Recognition of a bacterial FAD:protein FMN transferase by a minibinder

A helical tyrosine, with an aspartate, a methionine and a tryptophan close by, marked the site at which a 91-residue minibinder was modelled on FAD:protein FMN transferase from Gammaproteobacteria. All structures and effects described here were computed, and none was confirmed by experiment.

Target sequence: MLKNLLLITVFISLTACEKTVQEYHHSSLHFGTLIDITLYDVSESQADEAFKQLDKDFSYMHSAWSPWESGSVGRTNNLLKTGATFSIGPGVLELIKKSAAIANNTEQLFNPAIGELINLWQIHKHDDPDIKPPENKLIEQLIKNNPRLDDIKIEGVKIQTDNPHVLLNFGAFAKGYAIDLEIEMLKNRGIKNAIINTGGDLKAIGSHGDRPWYIAIRHPRLDTWIAKIEASNDESVFTSGDYERFYQYQGKRYHHILDPRTGYPAQGVQSVTVLHTDSGLADAAATALFVAGPDKWQEIANNLHLKQVMLIDSKGVVHVTPAMKKRLKFNSQIDTTILTATDL

Starting binder sequence: MSEDDNAVEFEDGVRFRVDEIEAEEEDGWTVYRVKMRNLSDPRRRPATFTYRKKGTEIEFESVKSDDEEFVEELRKNNKEEIEDFIAELLF

Folding the sequences together gives this model.
Amino acid sequence: MLKNLLLITVFISLTACEKTVQEYHHSSLHFGTLIDITLYDVSESQADEAFKQLDKDFSYMHSAWSPWESGSVGRTNNLLKTGATFSIGPGVLELIKKSAAIANNTEQLFNPAIGELINLWQIHKHDDPDIKPPENKLIEQLIKNNPRLDDIKIEGVKIQTDNPHVLLNFGAFAKGYAIDLEIEMLKNRGIKNAIINTGGDLKAIGSHGDRPWYIAIRHPRLDTWIAKIEASNDESVFTSGDYERFYQYQGKRYHHILDPRTGYPAQGVQSVTVLHTDSGLADAAATALFVAGPDKWQEIANNLHLKQVMLIDSKGVVHVTPAMKKRLKFNSQIDTTILTATDL
Amino acid sequence: MSEDDNAVEFEDGVRFRVDEIEAEEEDGWTVYRVKMRNLSDPRRRPATFTYRKKGTEIEFESVKSDDEEFVEELRKNNKEEIEDFIAELLF
Repeated sequence: MLKNLLLITVFISLTACEKTVQEYHHSSLHFGTLIDITLYDVSESQADEAFKQLDKDFSYMHSAWSPWESGSVGRTNNLLKTGATFSIGPGVLELIKKSAAIANNTEQLFNPAIGELINLWQIHKHDDPDIKPPENKLIEQLIKNNPRLDDIKIEGVKIQTDNPHVLLNFGAFAKGYAIDLEIEMLKNRGIKNAIINTGGDLKAIGSHGDRPWYIAIRHPRLDTWIAKIEASNDESVFTSGDYERFYQYQGKRYHHILDPRTGYPAQGVQSVTVLHTDSGLADAAATALFVAGPDKWQEIANNLHLKQVMLIDSKGVVHVTPAMKKRLKFNSQIDTTILTATDL
Repeated sequence: MSEDDNAVEFEDGVRFRVDEIEAEEEDGWTVYRVKMRNLSDPRRRPATFTYRKKGTEIEFESVKSDDEEFVEELRKNNKEEIEDFIAELLF
């Protein structure tokens, strides 16, 4: 996938050698995934400066927002356990406020306060050959604690909680939020045409010359794409899928998208794709709809005012909102059952 | 070491700890007053570092302290260290 984008970029540049067709590509590793950025119709100095700032910004975000580092989120988690009132970094405070609003509109199916449950499942160590699912009784104890961002009392930059089981993990929101911040940085530098791809989750602004940015949506089970979309108007495409991080134990797959209601990996869905101009919302919503499942995703999407959603259920059936159906070109080489959602 | 959770150490070994952060919205910027305390000073003298932020853009505005000349010289001599600390704090 990434090499194909680079090859296309190089080929286009060669065909325009007498014109100032200026396209620049950058790849770096952040948030545990490859981030690919393409800028179009910019100078070399604009591109170099923007790429340097992007890498610096992402490095700061990784340190500050990682629950596994000694940065701002990690320190906040240690202090929340004490029950004391303390001041936190404004960046983490913004993550709390923005994600709390989303969490509340999803009936907490997206919940960044469940870090204890996430730690128990050890999904970040999914490559460890000794990894296994936790004991049922430990899971049951954790879900009874019912930690929520609403358990955090906020007064300016000072916070406190009476629930010592609140442990922040923004893994379902932070990547989308980061991309929106970086798109704003690019715009502030006069960059009008860009696409940022973070492991298959993308945001695009402007166009690629005389054509739009093209985005391919991965098939959750086949080594190909299921649908394509032409991105415009600062649109992002975010996907939550059961194939992204998982391990196998005794013949069963245990993926990373945990259901706060049960404490186990959510069932019934292979992937959810959300198209929206707010990338933080799209990222969190894709998770919430994945957790909501085939029977509840439309209700949660309606609560979030989402019009452009595709859900692929456990049987491989595609459920698509009317507005999203108009945006997607499905892969004609795949025999796929497609149902239009009637309540959105 | 838990007392030092929100602290920065400069190359000179001088350490400051964040005691309080105030924020104010101003014309699309957020102005942060980062109230810090010099842990290497027996008097624990405070200093307030003022930054403004718009998106990922962070700009230094001022420092105010009873030992302002010393603190400003320390900041200038350790610009990268304090910029990294402030960025991590505000992100």

The binder's terminal Phe91 lay against the target's Asp57, Tyr60 and Met61, while the helix preceding it reached the target's Tyr60, Arg75 and Pro90. Binder strands and loops supplied further contacts. Each design was made from the best one so far, called the parent.

F91S shortened the terminal phenylalanine, whose packing was accompanied by a backbone hydrogen bond to the target's Trp65. Predicted binding trailed far behind that of the parent. The variant could not be placed reliably, but a small polar serine presumably could not cover the surface that the ring had buried.

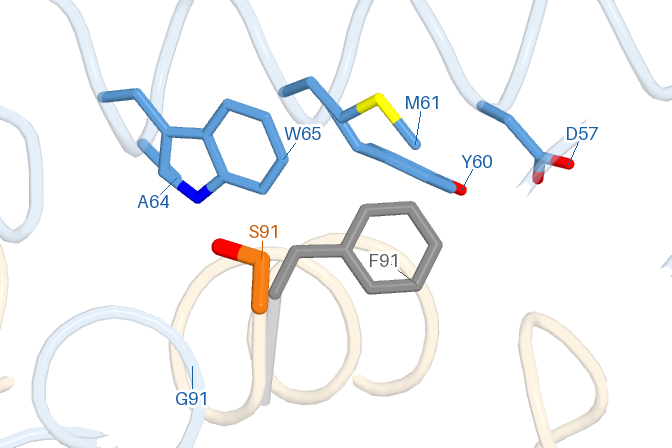
F91S is laid onto the parent's pose, with the old side chain gray, the new one orange and target residues, including Asp57, Tyr60 and Met61, blue. In every panel, a dashed line is a polar contact in that particular model; the text counts only contacts that most of the models share.

T56F enlarged a loop threonine that hydrogen-bonded to the target's Asp57 and rested against Leu181. Its effect was to reduce predicted binding greatly. No dependable pose emerged, though losing a hydroxyl beside a carboxylate was a plausible cause.

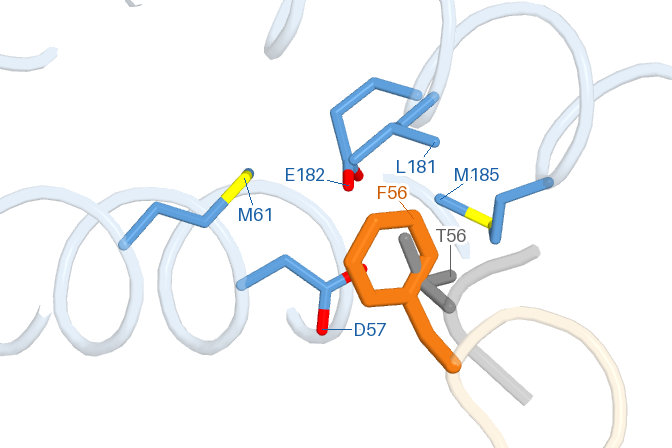
T56F is shown with the target's Asp57, Met61 and Leu181.

F91Y added a hydroxyl to the ring that lay against the target's Tyr60 and Met61. When it was introduced, predicted binding weakened, though less than with serine. The pose was uncertain; perhaps the ring preserved some packing while the hydroxyl fitted poorly.

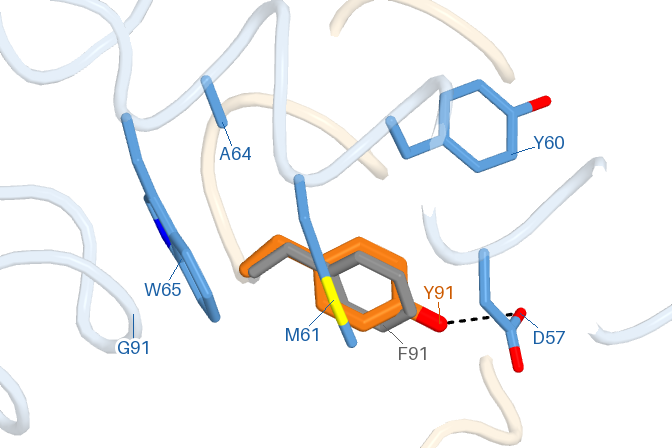
F91Y is shown with the target's Tyr60, Met61 and Trp65.

E20D and I21N altered the binder's second strand, where Glu20 grazed the target's Ser87 and Lys158 and Ile21 lay on its Pro90. The pair was predicted to be roughly neutral and was not kept. Both new residues approached the target's Val157, Asn21 hydrogen-bonded to the backbone of its Ile88, and the binder's Leu89 gained a backbone bond to the target's Gly91. These bonds may have offset the lost proline contact.

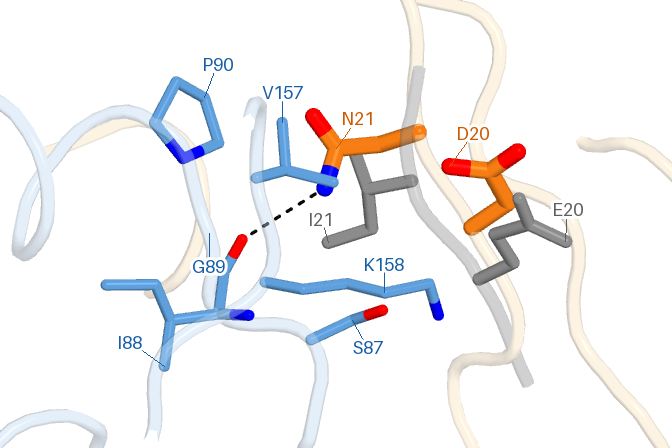
E20D and I21N are shown with the target's Ile88, Pro90 and Val157.

D5F replaced a loop aspartate that met the target's Arg75 through packing and a backbone hydrogen bond. Computed binding resembled that of the parent, which was retained. Phe5 lay instead against the target's Asn78 and Leu79, and hydrogen bonds appeared elsewhere to its Ser87 and Gly91, suggesting an even exchange.

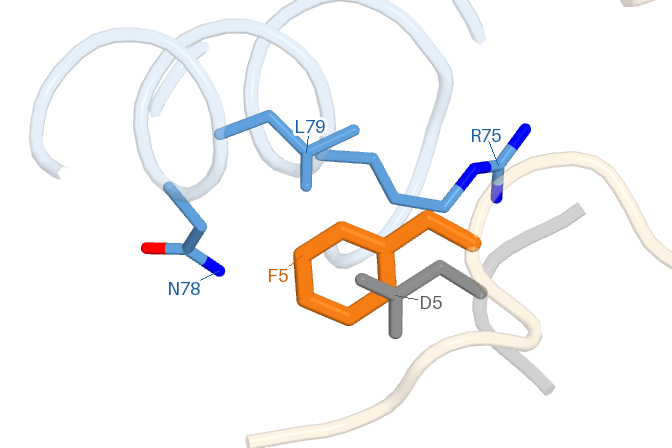
D5F is shown with the target's Arg75, Asn78 and Leu79.

E20R reversed the charge of the strand glutamate that brushed the target's Ser87 and Lys158. The result was to reduce predicted binding. Repulsion from the lysine would explain why arginine fared worse than aspartate had, but there was no reliable pose to support this.

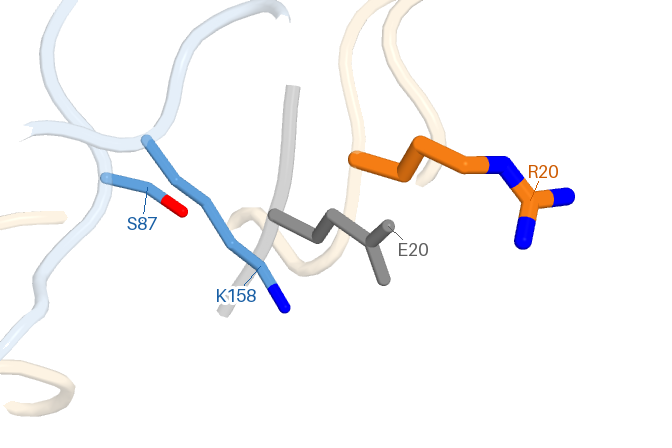
E20R is shown with the target's Ser87 and Lys158.

F91N put an amide in place of the ring that covered the target's Asp57, Tyr60 and Met61. With this substitution, predicted binding was greatly weakened, and the binder's placement became uncertain. Taken with serine and tyrosine, asparagine suggested a need for a large nonpolar side chain here.

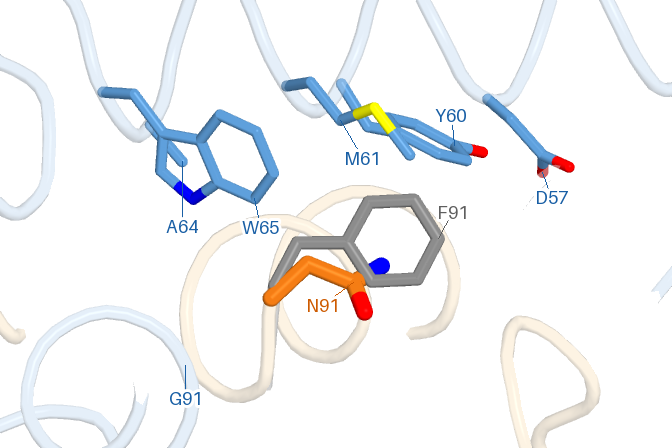
F91N is laid onto the parent's pose beside the target's Asp57, Tyr60 and Met61.

N6D changed a loop asparagine that hydrogen-bonded to the target's Arg75, and E57R a strand residue with no persistent target contact. The predictions marked this design as probably a better binder, and it became the parent. Asp6 only skimmed the target's Arg75 and Leu79, Arg57 found no steady partner, and the binder's Glu88 gained contact with the target's Ser63. Attraction between Asp6 and the target's arginine may have helped, but neither substitution was tested alone.

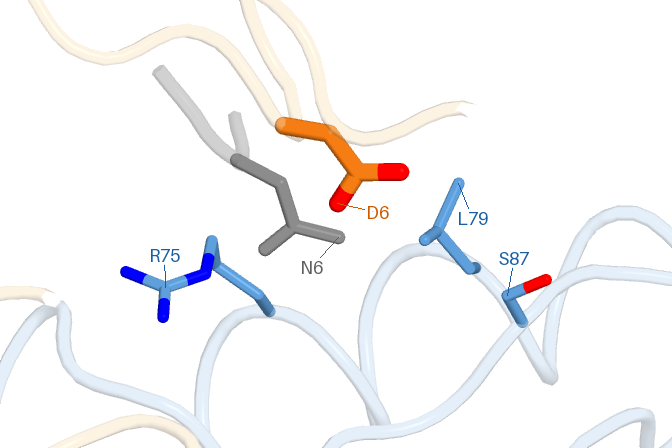
N6D is shown with the target's Arg75, Leu79 and Ser87.

I21A trimmed the strand isoleucine lying on the target's Pro90, while F85H changed a helix residue without steady target contact. Predicted binding fell far short of the parent's, and no trustworthy pose was found. Lost packing at the proline or a disturbed binder fold could have been responsible.

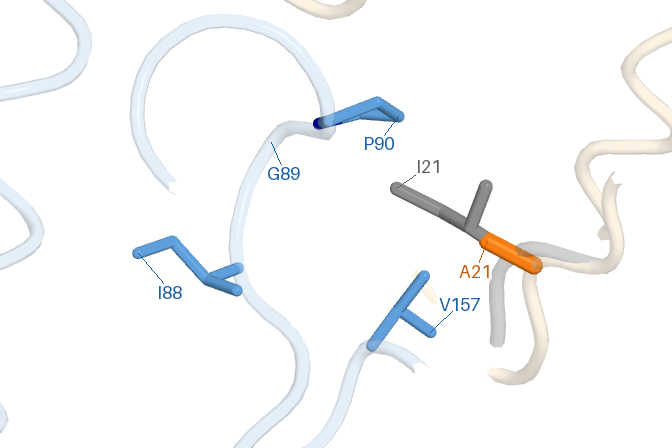
I21A is laid onto the parent's pose beside the target's Pro90 and Val157.

M36L exchanged a methionine in the third strand that had no lasting contact with the target. Its effect was to improve predicted binding greatly, and it joined N6D and E57R in the parent. Leu36 also stayed out of the interface, but the binder's Met1 now reached the target's Ala84, and the backbone of its Ile21 bonded to the target's Ser87. The gain was probably indirect, with the branched, less flexible leucine perhaps settling the sheet.

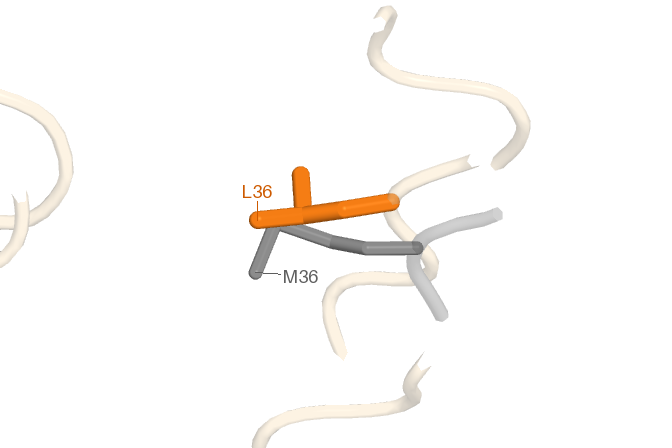
M36L is shown with no target residue near enough to be drawn.

E9R, in the first strand and away from the target, was combined with T56F at the threonine that touched the target's Asp57 and Leu181. When both were introduced, predicted binding weakened sharply. Phe56 spread over those residues and the target's Met61, Glu182 and Met185, but the hydrogen bond to Asp57 was gone, and Arg9 made no steady contact. Given the earlier result for T56F alone, broader packing seemed a poor substitute for the threonine's fit.

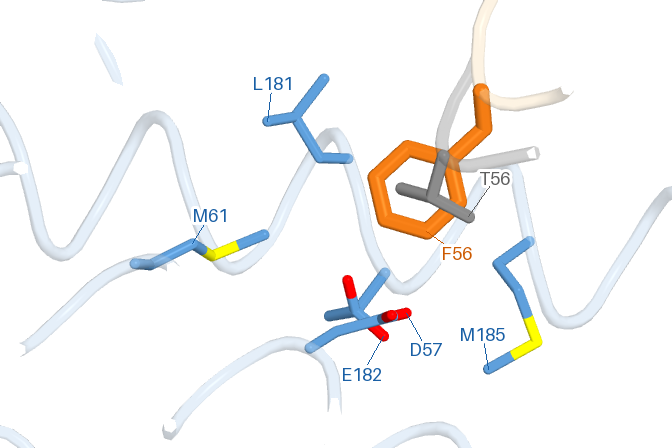
T56F is shown with the target's Asp57, Met61, Leu181, Glu182 and Met185.

D5F, at an aspartate now just reaching the target's Leu79 and Thr82, was paired with Y32N, at a strand tyrosine lying on its Pro90. This design was computed to be probably a worse binder. Phe5 met the target's Asn78 and Asn32 still touched the proline, but the binder's Ile21 left it. Since D5F had been neutral in an earlier parent, loss of the tyrosine ring was the likelier cause.

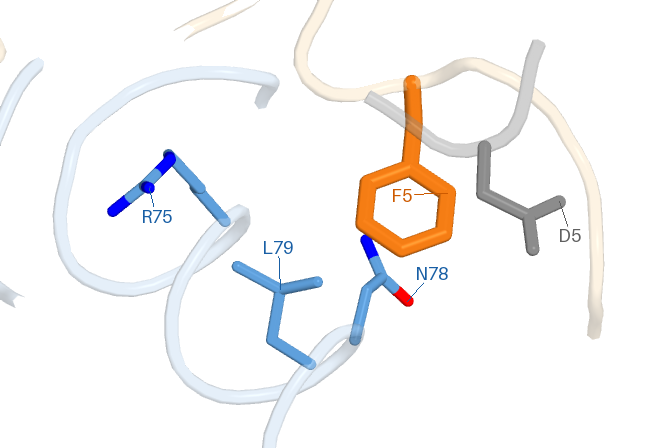
D5F is shown near the target's Asn78 and Leu79, with the parent laid onto the new pose.

T56N offered a different polar group at the threonine bonded to the target's Asp57. Modelled binding trailed that of the parent. Asn56 rested on the target's Met185, having left both Asp57 and Leu181, and the binder's Asp6 lost a salt bridge to the target's Arg75. Polarity alone was apparently insufficient without threonine's compact, branched shape.

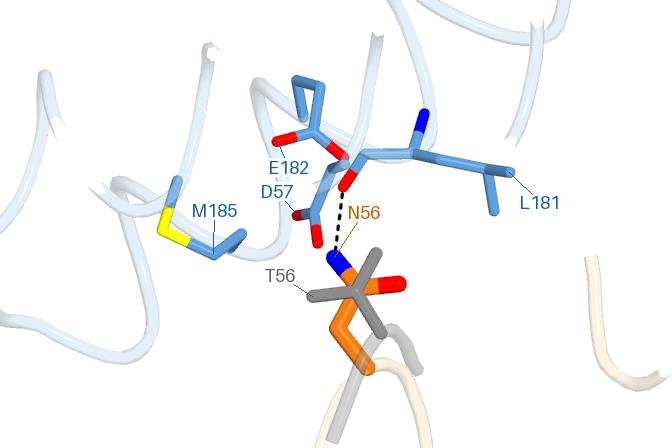
T56N is shown with the target's Asp57, Leu181 and Met185.

T56S removed that threonine's methyl group, and L90V shortened a helix leucine that lay on the target's Pro90 and shared a backbone bond with Gly91. Together they reduced predicted binding greatly. Val90 kept both contacts, whereas Ser56 turned from the target's Asp57 to bond with its Asn188. The methyl may have held the hydroxyl in position, although the smaller valine could also have contributed to the loss.

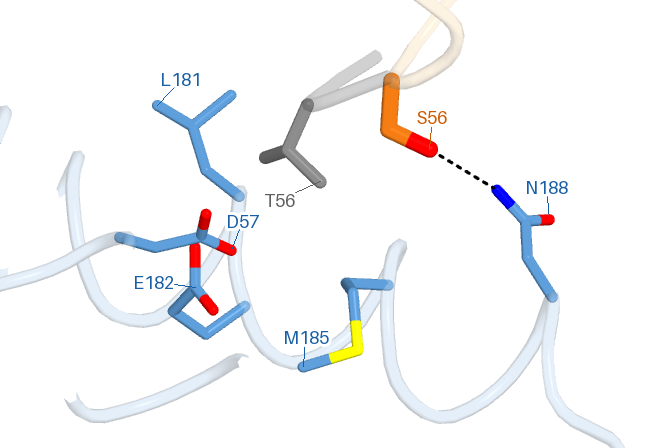
T56S is shown with the target's Asp57, Leu181 and Asn188.

D6F and D84N removed two negative charges. In the parent, the loop residue Asp6 formed a salt bridge with the target's Arg75 and touched Leu79, while the helical Asp84 hydrogen-bonded to the target's Tyr60. With both substitutions in place, predicted binding was much weaker. Asn84 preserved the tyrosine bond, but Phe6 merely leaned on the arginine, which pointed to the lost charge pair without isolating it.

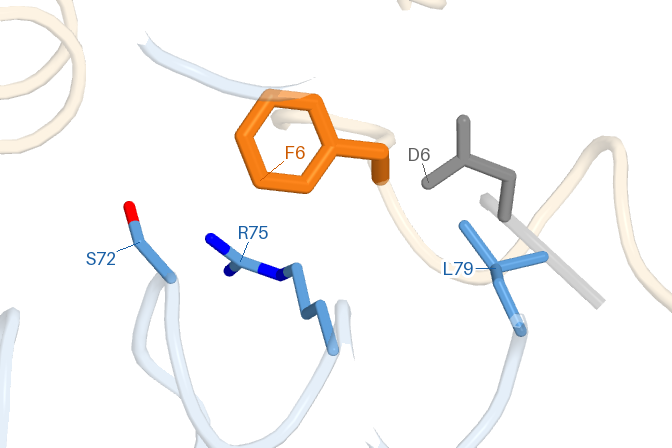
D6F is shown with the target's Ser72, Arg75 and Leu79.

V18W enlarged a strand valine that scarcely reached the target's Arg75, and E88L replaced a helix glutamate lying along its Tyr60, Ser63 and Ala64. The predictions classed this design as probably a worse binder. Trp18 covered the target's Arg75, Ser87 and Ile88, and Leu88 kept the glutamate's packing, but the binder's Ile21 lost its hold on Ser87. The indole may have crowded that contact, or the missing charge may have mattered.

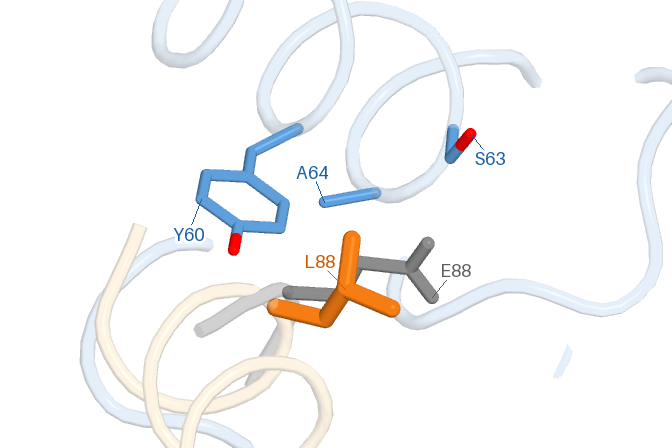
E88L is shown with the target's Tyr60, Ser63 and Ala64.

V18E placed a carboxylate where the strand valine had grazed the target's Arg75. Predicted binding lagged far behind that of the parent. Glu18 formed a salt bridge with the arginine, but the binder's Asp6 lost its own, and its Thr56 no longer bonded to the target's Asp57. The new charge pair seemed to compete with the existing arrangement.

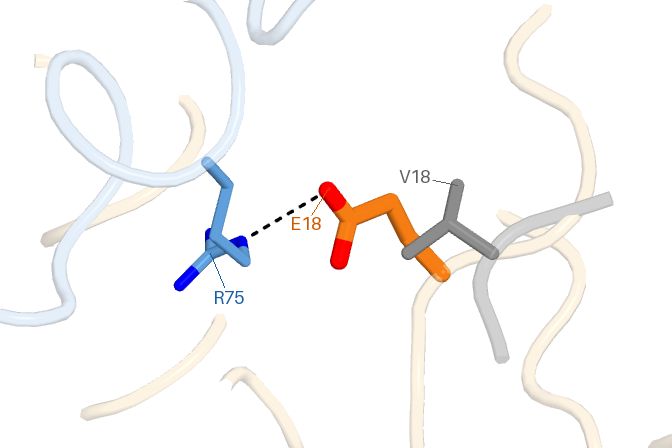
V18E is shown with the target's Arg75.

The best design overall carried N6D, E57R and M36L. Its interface was modelled with confidence, and it was predicted to bind far better than the starting design.

Final binder sequence: MSEDDDAVEFEDGVRFRVDEIEAEEEDGWTVYRVKLRNLSDPRRRPATFTYRKKGTRIEFESVKSDDEEFVEELRKNNKEEIEDFIAELLF

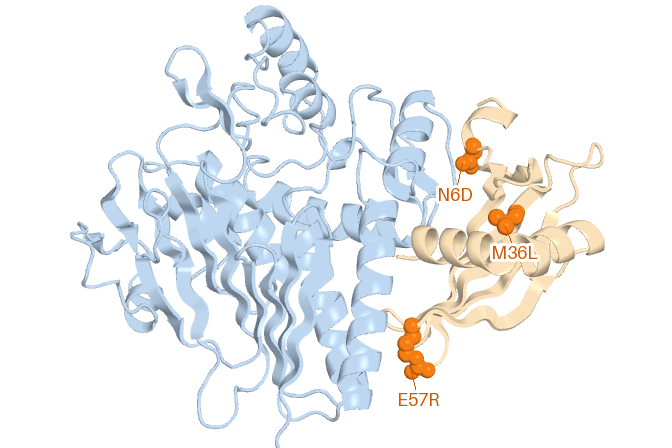
The final complex is shown with the target pale blue, the binder pale orange and the side chains changed by N6D, M36L and E57R as orange spheres.

The predictions most clearly favored two binder residues: Phe91, a nonpolar ring against the target's Tyr60 and Met61, and Thr56, a small branched alcohol between its Asp57 and Leu181. Less directly, paired substitutions supported bulky hydrophobic groups at binder positions 21, 32 and 90 around the target's Pro90, and an aspartate at position 6 facing its Arg75. The binder's Asp84, Ala87 and Glu88 completed the cover of the target's tyrosine, and outside the interface leucine was preferred to methionine at position 36. The predictions disfavored polar replacements at binder position 91, departures from threonine at 56, arginine at 20 and a competing acid at 18. New contacts were generally of little value when they displaced those already in place.